# A nanobody against a Deinococcus DUF5753 protein

The target is a DUF5753 domain-containing protein from Deinococcus.

Target sequence: MGWRIFATAEIRDSHATLYLTPQQTVCLRAKAGEALLLDRAYATVEDAIMDAAVQPQLPQPLYDALLDAVERRSHAEAEELRWTPQWPDDS

Starting nanobody, numbered sequentially along the chain: QVQLQESGGGLVQPGGSLRLSCAASGSIPNFYYMGWYRQTPGNQRELVATIFKRGLTNYADSLKGRFTISRENAENTVYLQMNSLKPEDTAIYYCKYLQRGPSGYSAEYWGQGTQVTVSS

Here is the predicted structure of the unmutated complex.
Amino acid sequence: MGWRIFATAEIRDSHATLYLTPQQTVCLRAKAGEALLLDRAYATVEDAIMDAAVQPQLPQPLYDALLDAVERRSHAEAEELRWTPQWPDDS
Amino acid sequence: QVQLQESGGGLVQPGGSLRLSCAASGSIPNFYYMGWYRQTPGNQRELVATIFKRGLTNYADSLKGRFTISRENAENTVYLQMNSLKPEDTAIYYCKYLQRGPSGYSAEYWGQGTQVTVSS
Repeated sequence: MGWRIFATAEIRDSHATLYLTPQQTVCLRAKAGEALLLDRAYATVEDAIMDAAVQPQLPQPLYDALLDAVERRSHAEAEELRWTPQWPDDS
Repeated sequence: QVQLQESGGGLVQPGGSLRLSCAASGSIPNFYYMGWYRQTPGNQRELVATIFKRGLTNYADSLKGRFTISRENAENTVYLQMNSLKPEDTAIYYCKYLQRGPSGYSAEYWGQGTQVTVSS
């Protein structure tokens, strides 16, 4: 079962990882040292960052870094998709 | 304190289009996201669309492709372009603004709503 890191953020001893599963679900895990701050699953990356924005246990600088990383990664993937192959039924 | 003013609602025929505007005043400059929710009588508000600090957007699955959220550059104003409107899109549309509060906690603000009516 493969998974892929979509975005990460790290501030001092705190880190957050947003990763994708092969089933196109999204997991967000955040820790401060050994303490688990958040470990939740979502349907989309956007759902994950919306939920994380209101979680008081998530340090503000860590969330800011995560949001920046997610938006930059989403922007880069959109740029790549604009150059994808032609339509299958080229009209 | 942030105040939100929606505008652009009204009566439209099925298949028509409307553009809603939401202007935030009271000048709290840093938001995490702004967005639109809608509500019909007897139901909870449901997500329509949100736009994040750097422009990432999120839509309710059923509305993707028909509705587009956007904002003016570095501004406190967002728009919702609604195309191919259907009678089931009839609702009160509310603007939402989420920002950092004075003590660092997130705060939610809601507008008073604008009525959209799609009559067959």

All structures and binding outcomes here are computed predictions, not experimental measurements.

## CDR2 and the target's helices

The first candidate carries R54N, G55L, L56E and N58H, all in CDR2, and is predicted to impair binding severely. In the starting nanobody, Arg54 forms a salt bridge with target Asp68, Gly55 and Leu56 make backbone hydrogen bonds to target Glu71, and Leu56 and Asn58 rest against target Glu46. The candidate has no reliable pose. Removing a positive charge and adding a negative one probably suits this acidic surface poorly, though no single substitution can be blamed. The starting design remains the parent sequence, on which new candidates are built.

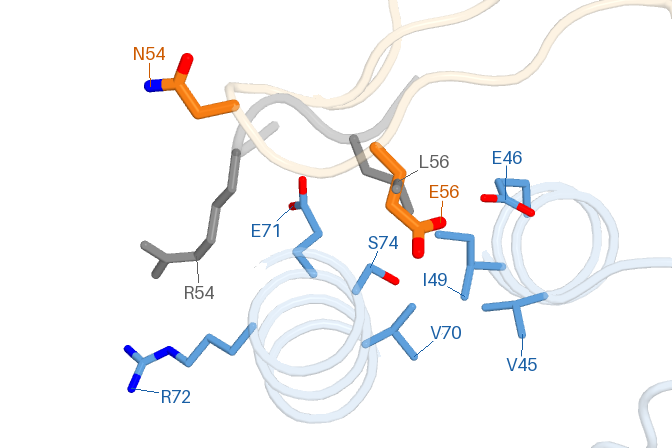
R54N and L56E laid onto the parent's pose, with old side chains in gray, new ones in orange, and target residues including Glu46 and Glu71 in blue. Throughout, dashed lines are the polar contacts of just the one model drawn; the text counts only contacts that most of the models share.

Pairing R54K with R100Q in CDR3 is also predicted to impair binding greatly. Lysine keeps the charge of the binder's Arg54, but lacks the broad guanidinium group that meets target Asp68. Binder Arg100 only grazes target Gln60 in the parent sequence. With no dependable model of the new complex, either lost arginine could be responsible.

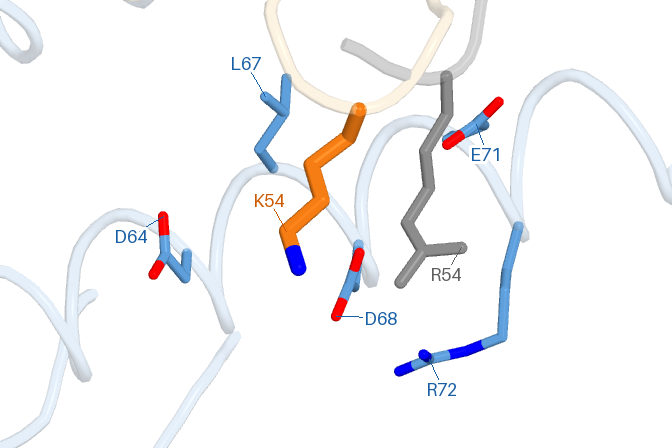
R54K beside target Asp64, Leu67, Asp68 and Glu71.

With F52K and T57N, predicted binding is badly impaired, and the nanobody cannot be placed with confidence. The parent's Phe52 lies against a hydrophobic patch formed by target Ile49, Met50 and Leu67, whereas its Thr57 hardly reaches target Glu46. The lysine is the likelier cause, since burying a charge among nonpolar side chains is costly.

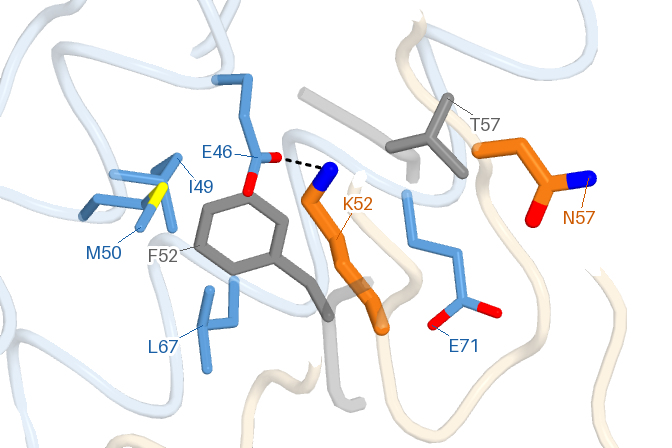
F52K and T57N near target Glu46, Ile49, Met50 and Leu67.

R54I, made alone, is predicted to impair binding. The new pose is uncertain, but isoleucine cannot form the salt bridge to target Asp68. This suggests that the binder's Arg54 is useful despite sitting near another positive charge, target Arg72.

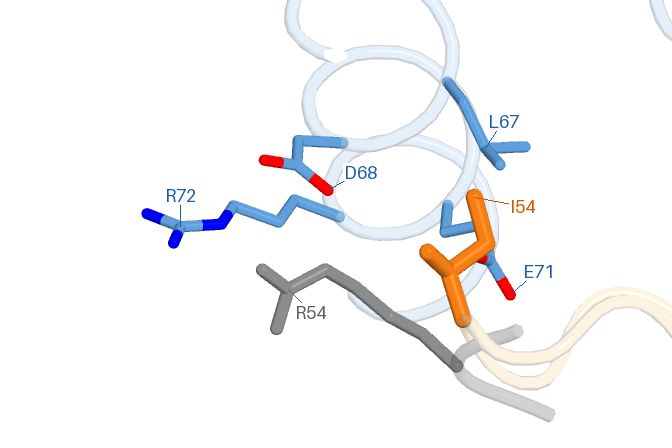
R54I overlaid on the parent's pose, with target Leu67, Asp68, Glu71 and Arg72.

The next candidate combines G55S and L56F, which are predicted to impair binding. Both original binder residues make backbone hydrogen bonds to target Glu71. Glycine allows turns that other residues adopt less easily, and phenylalanine is bulkier than leucine, so either substitution might disturb the loop. No trustworthy pose is available to distinguish the two.

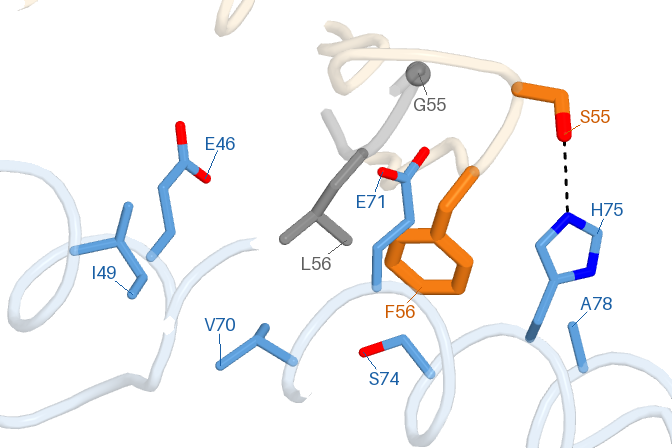
G55S and L56F with target Glu46, Ile49, Val70 and Glu71.

## Contacts across the CDR loops

Y32F, F52P, K53Y and S106A together are predicted to impair binding. The binder loses the hydroxyl groups of Tyr32 and Ser106, residues that hydrogen-bond to target Gln60 and the backbone of target Ala53, respectively. Proline removes the ring of binder Phe52 and constrains CDR2, while the replaced Lys53 only brushes the target. The new arrangement is unresolved, leaving several plausible causes.

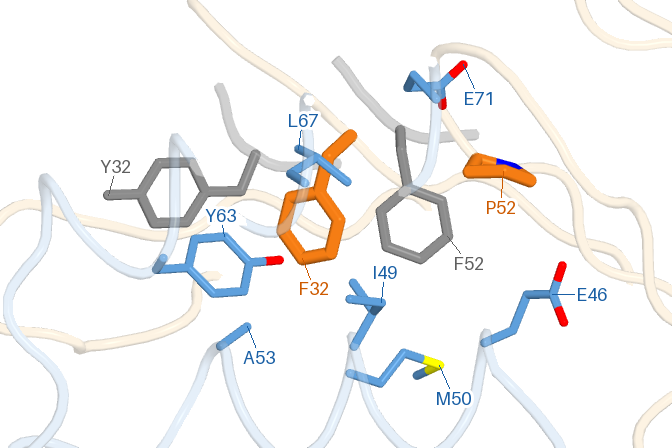
Y32F and F52P among target Ile49, Met50, Tyr63 and Leu67.

The single substitution R100G is predicted to impair binding and gives no reliable pose. The marginal contact between binder Arg100 and target Gln60 does not explain this. Glycine may loosen CDR3, or the positive charge may matter near an acidic target.

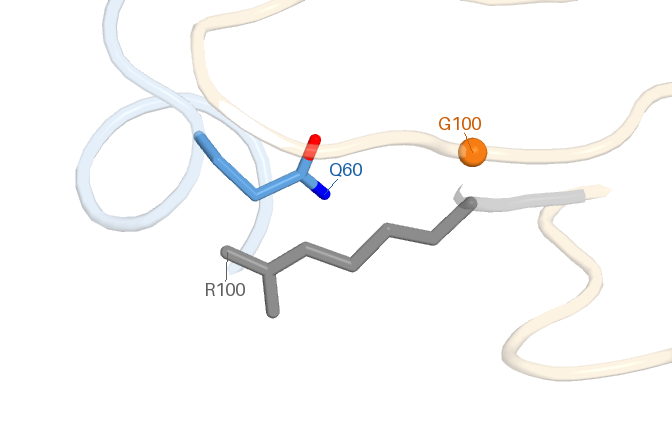
R100G next to target Gln60.

For Y32L, F52K, R54T and G55Y, the prediction is greatly impaired binding. No clear binding mode emerges, but the candidate gives up the side chains that meet target Gln60 and Tyr63, the hydrophobic patch and target Asp68. It also replaces the glycine beside target Glu71. The result agrees with the earlier CDR2 candidates without isolating any position.

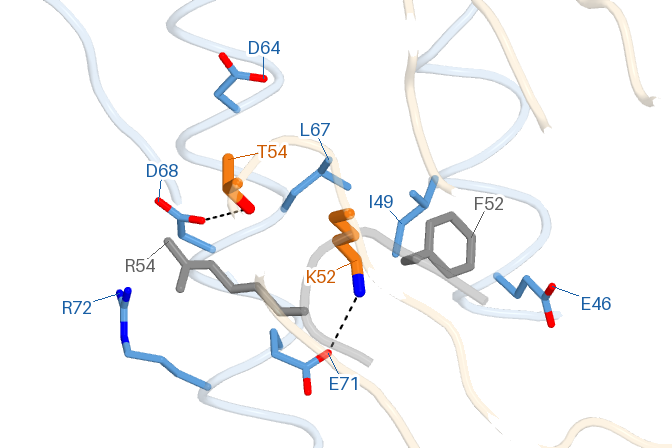
F52K and R54T with target Ile49, Leu67, Asp68 and Glu71.

A candidate with Y32Q, N58L, G101L and Y105G is predicted to improve binding. Binder Gln32 keeps the tyrosine's hydrogen bond to target Gln60 and its contact with target Tyr63, and adds a hydrogen bond to the backbone of target Ala53. Binder Leu58 still touches target Glu46 but also reaches Ile49 and Met50, suitable partners for a nonpolar side chain. Binder positions 101 and 105 have no stable target contact before or after.

The pose shifts as well. Binder Tyr33 now meets target Ala53, and binder Lys53 forms a salt bridge with target Asp64. Binder Arg54 leaves target Glu71 and the like-charged Arg72 to lie against target Leu67. The gain cannot be assigned to one substitution, and all four enter the parent sequence.

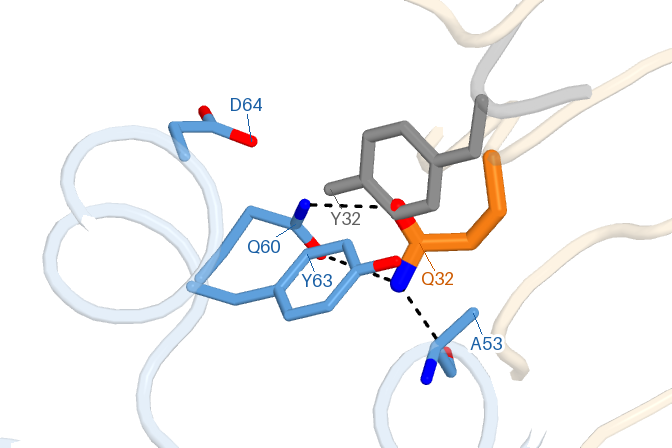
Y32Q with target Ala53, Gln60, Tyr63 and Asp64.

## The surface around target Met50 and Val54

Introducing F52V, L58I, R100V and G104F is predicted to impair binding sharply. In the shifted parent, binder Arg100 hydrogen-bonds to target Gln60 and to the backbone of target Gln55 and Leu58. A valine side chain can make no such bonds, and at binder position 52 it offers less hydrophobic surface than phenylalanine. Both are reasonable suspects, although the candidate's own contacts cannot be established.

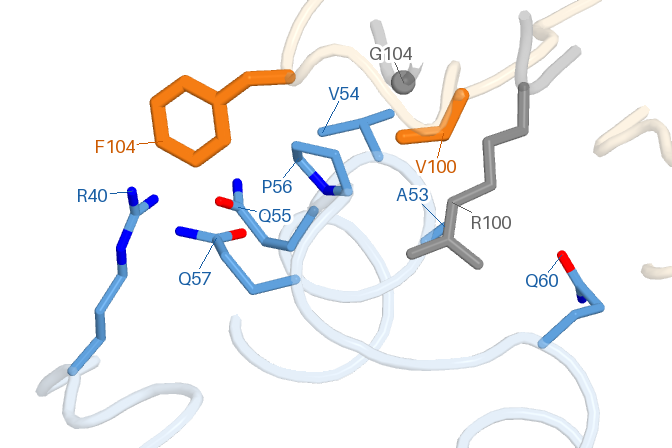
R100V and G104F superimposed on the parent's pose, near target Val54, Gln55, Pro56 and Gln60.

F31L, Q32L, K53R and S106Y are jointly predicted to impair binding severely, leaving no credible pose. Leucine lacks the amide with which binder Gln32 can bond to target Ala53 and Gln60, and tyrosine may be too large where binder Ser106 meets target Val54. K53R preserves the charge facing target Asp64, and binder Phe31 has no lasting contact to lose. This candidate cannot separate their effects.

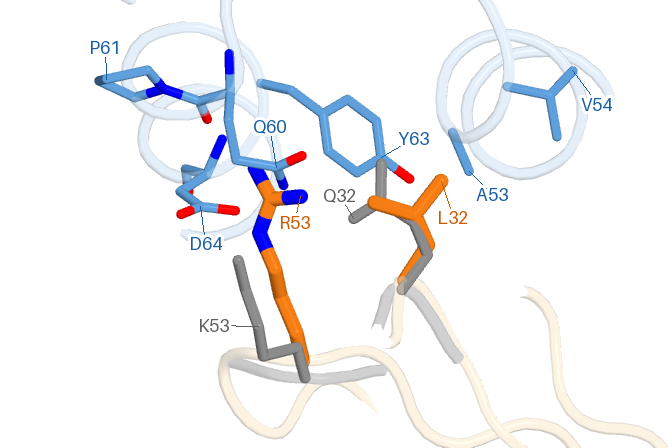
Q32L and K53R placed on the parent's pose, with target Ala53, Gln60, Tyr63 and Asp64.

The pair L58F and L98Y is predicted to impair binding. Binder Phe58 retains the leucine's contacts with target Glu46 and Ile49 but loses Met50. Binder Tyr98 lies against target Val54, as the leucine does, while binder Ser106 no longer does so. The larger rings seem to fit less well, despite a new hydrogen bond from binder Arg100 to the backbone of target Pro56.

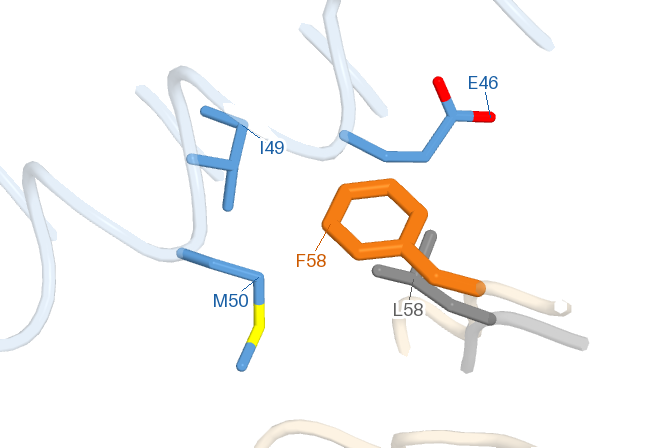
L58F beside target Glu46, Ile49 and Met50.

With Q32L, Y33F, L56F and S106Y, binding is predicted to be heavily impaired. These binder positions normally meet target Gln60, Met50, Glu71 and Val54, respectively, and the altered complex is too uncertain to interpret. Q32L, L56F and S106Y have each appeared in other unfavorable candidates, but always in company, so the case against them is circumstantial.

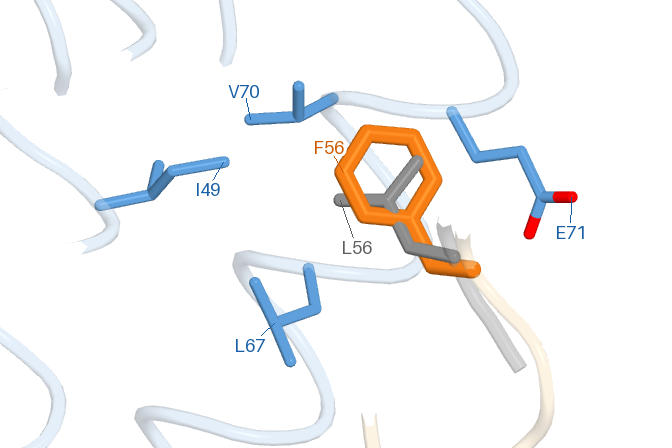
L56F laid onto the parent's pose, with target Ile49, Leu67, Val70 and Glu71.

## Target Gln60 and the edges of the interface

K53R on its own is predicted to improve binding greatly. Binder Arg53 keeps the lysine's salt bridge to target Asp64 and adds contact with target Gln60, while binder Leu58 loses touch with target Met50. Arginine's longer reach and flat end probably let it pair with the acid while covering more surface. Its earlier appearance alongside F31L, Q32L and S106Y shows how companions can mask a useful substitution. Arg53 joins the parent sequence.

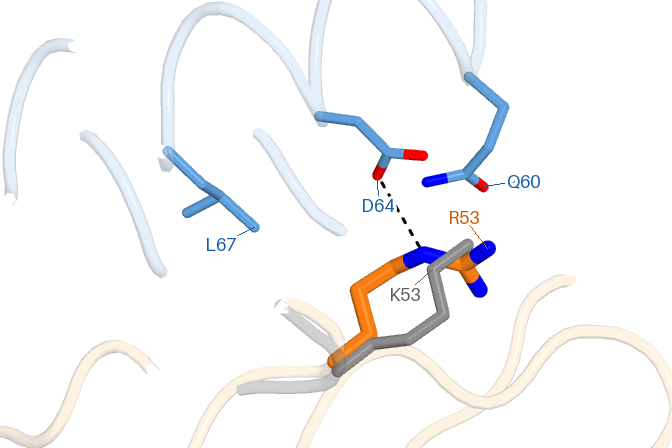
K53R with target Gln60, Asp64 and Leu67, the old binder laid onto the new pose.

Combining P29S with L98I is predicted to improve binding. Binder position 29 makes no consistent target contact in either form, and binder Ile98 only skims target Val54, against which the leucine rests. Binder Arg100 gains a hydrogen bond to the backbone of target Ala52, while binder Gln32 loses its bond to target Ala53. These exchanges do not clearly explain the gain, which may reflect loop shape. Both substitutions are carried forward.

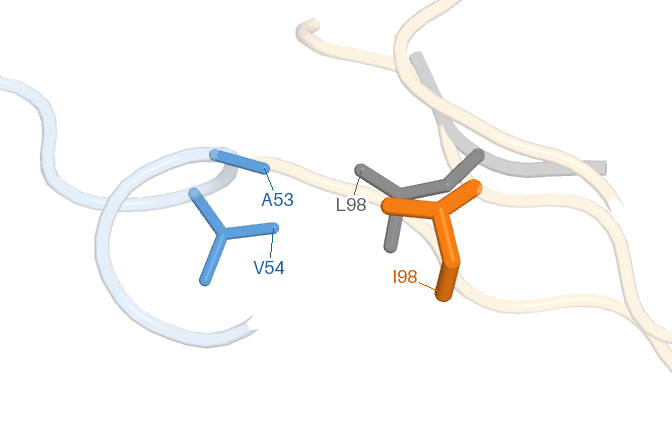
L98I near target Ala53 and Val54.

N30D with L58I leaves predicted binding essentially unchanged. Binder Asn30 hydrogen-bonds to target Gln60, whereas the aspartate scarcely reaches it. Binder Ile58 keeps the contact with target Glu46 and adds target Met50. The loss and the gain may offset each other, and the parent sequence stays as it is.

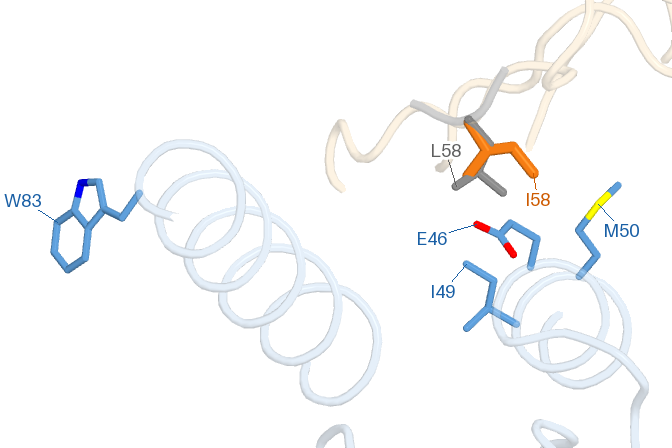
L58I with target Glu46, Ile49, Met50 and Trp83.

## The whole interface

The best design carries P29S, Y32Q, K53R, N58L, L98I, G101L and Y105G. It is predicted to bind far better than the starting nanobody, and its interface is modelled with confidence.

Final sequence: QVQLQESGGGLVQPGGSLRLSCAASGSISNFQYMGWYRQTPGNQRELVATIFRRGLTLYADSLKGRFTISRENAENTVYLQMNSLKPEDTAIYYCKYIQRLPSGGSAEYWGQGTQVTVSS

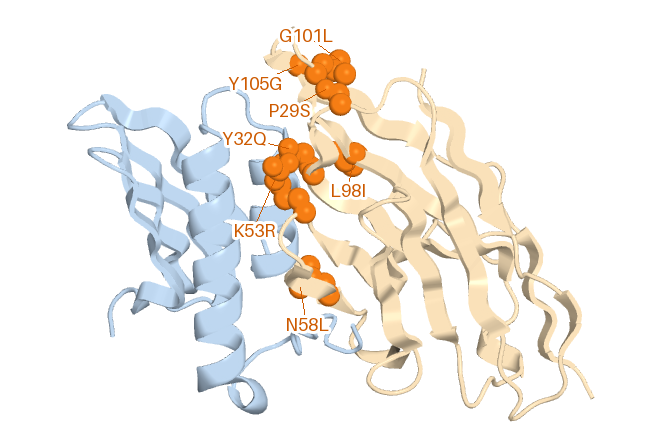
The final complex, with the target in pale blue, the binder in pale orange and side chains that differ from the start as orange spheres.

The predictions favor a hydrophobic center bordered by positive charge. Binder Phe52 covers target Ile49, Met50 and Leu67, while binder Tyr33, Leu47 and Thr50 gather around that methionine. Arginines at binder positions 53 and 54 pair with target Asp64 and Asp68, and both lie against target Leu67. Charge alone does not appear to account for this preference, since arginine far outperforms lysine at position 53.

On one side, the favored design has amides at binder positions 30 and 32 that hydrogen-bond to target Gln60. Binder Arg100 bonds to the backbone of target Ala52, Ala53, Gln55 and Leu58, and the small binder Ser106 fits against target Val54. On the other side, medium-sized aliphatic residues suit binder position 56, against target Val70 and Glu71, and position 58, against target Glu46.

Single substitutions argue against giving up binder Arg54 or Arg100. With less certainty, because they come from combined substitutions, the predictions also disfavor replacing the binder's Phe52 or Gly55, putting leucine at position 32 or an acid at position 56, and adding aromatic bulk at positions 56, 58, 98 or 106.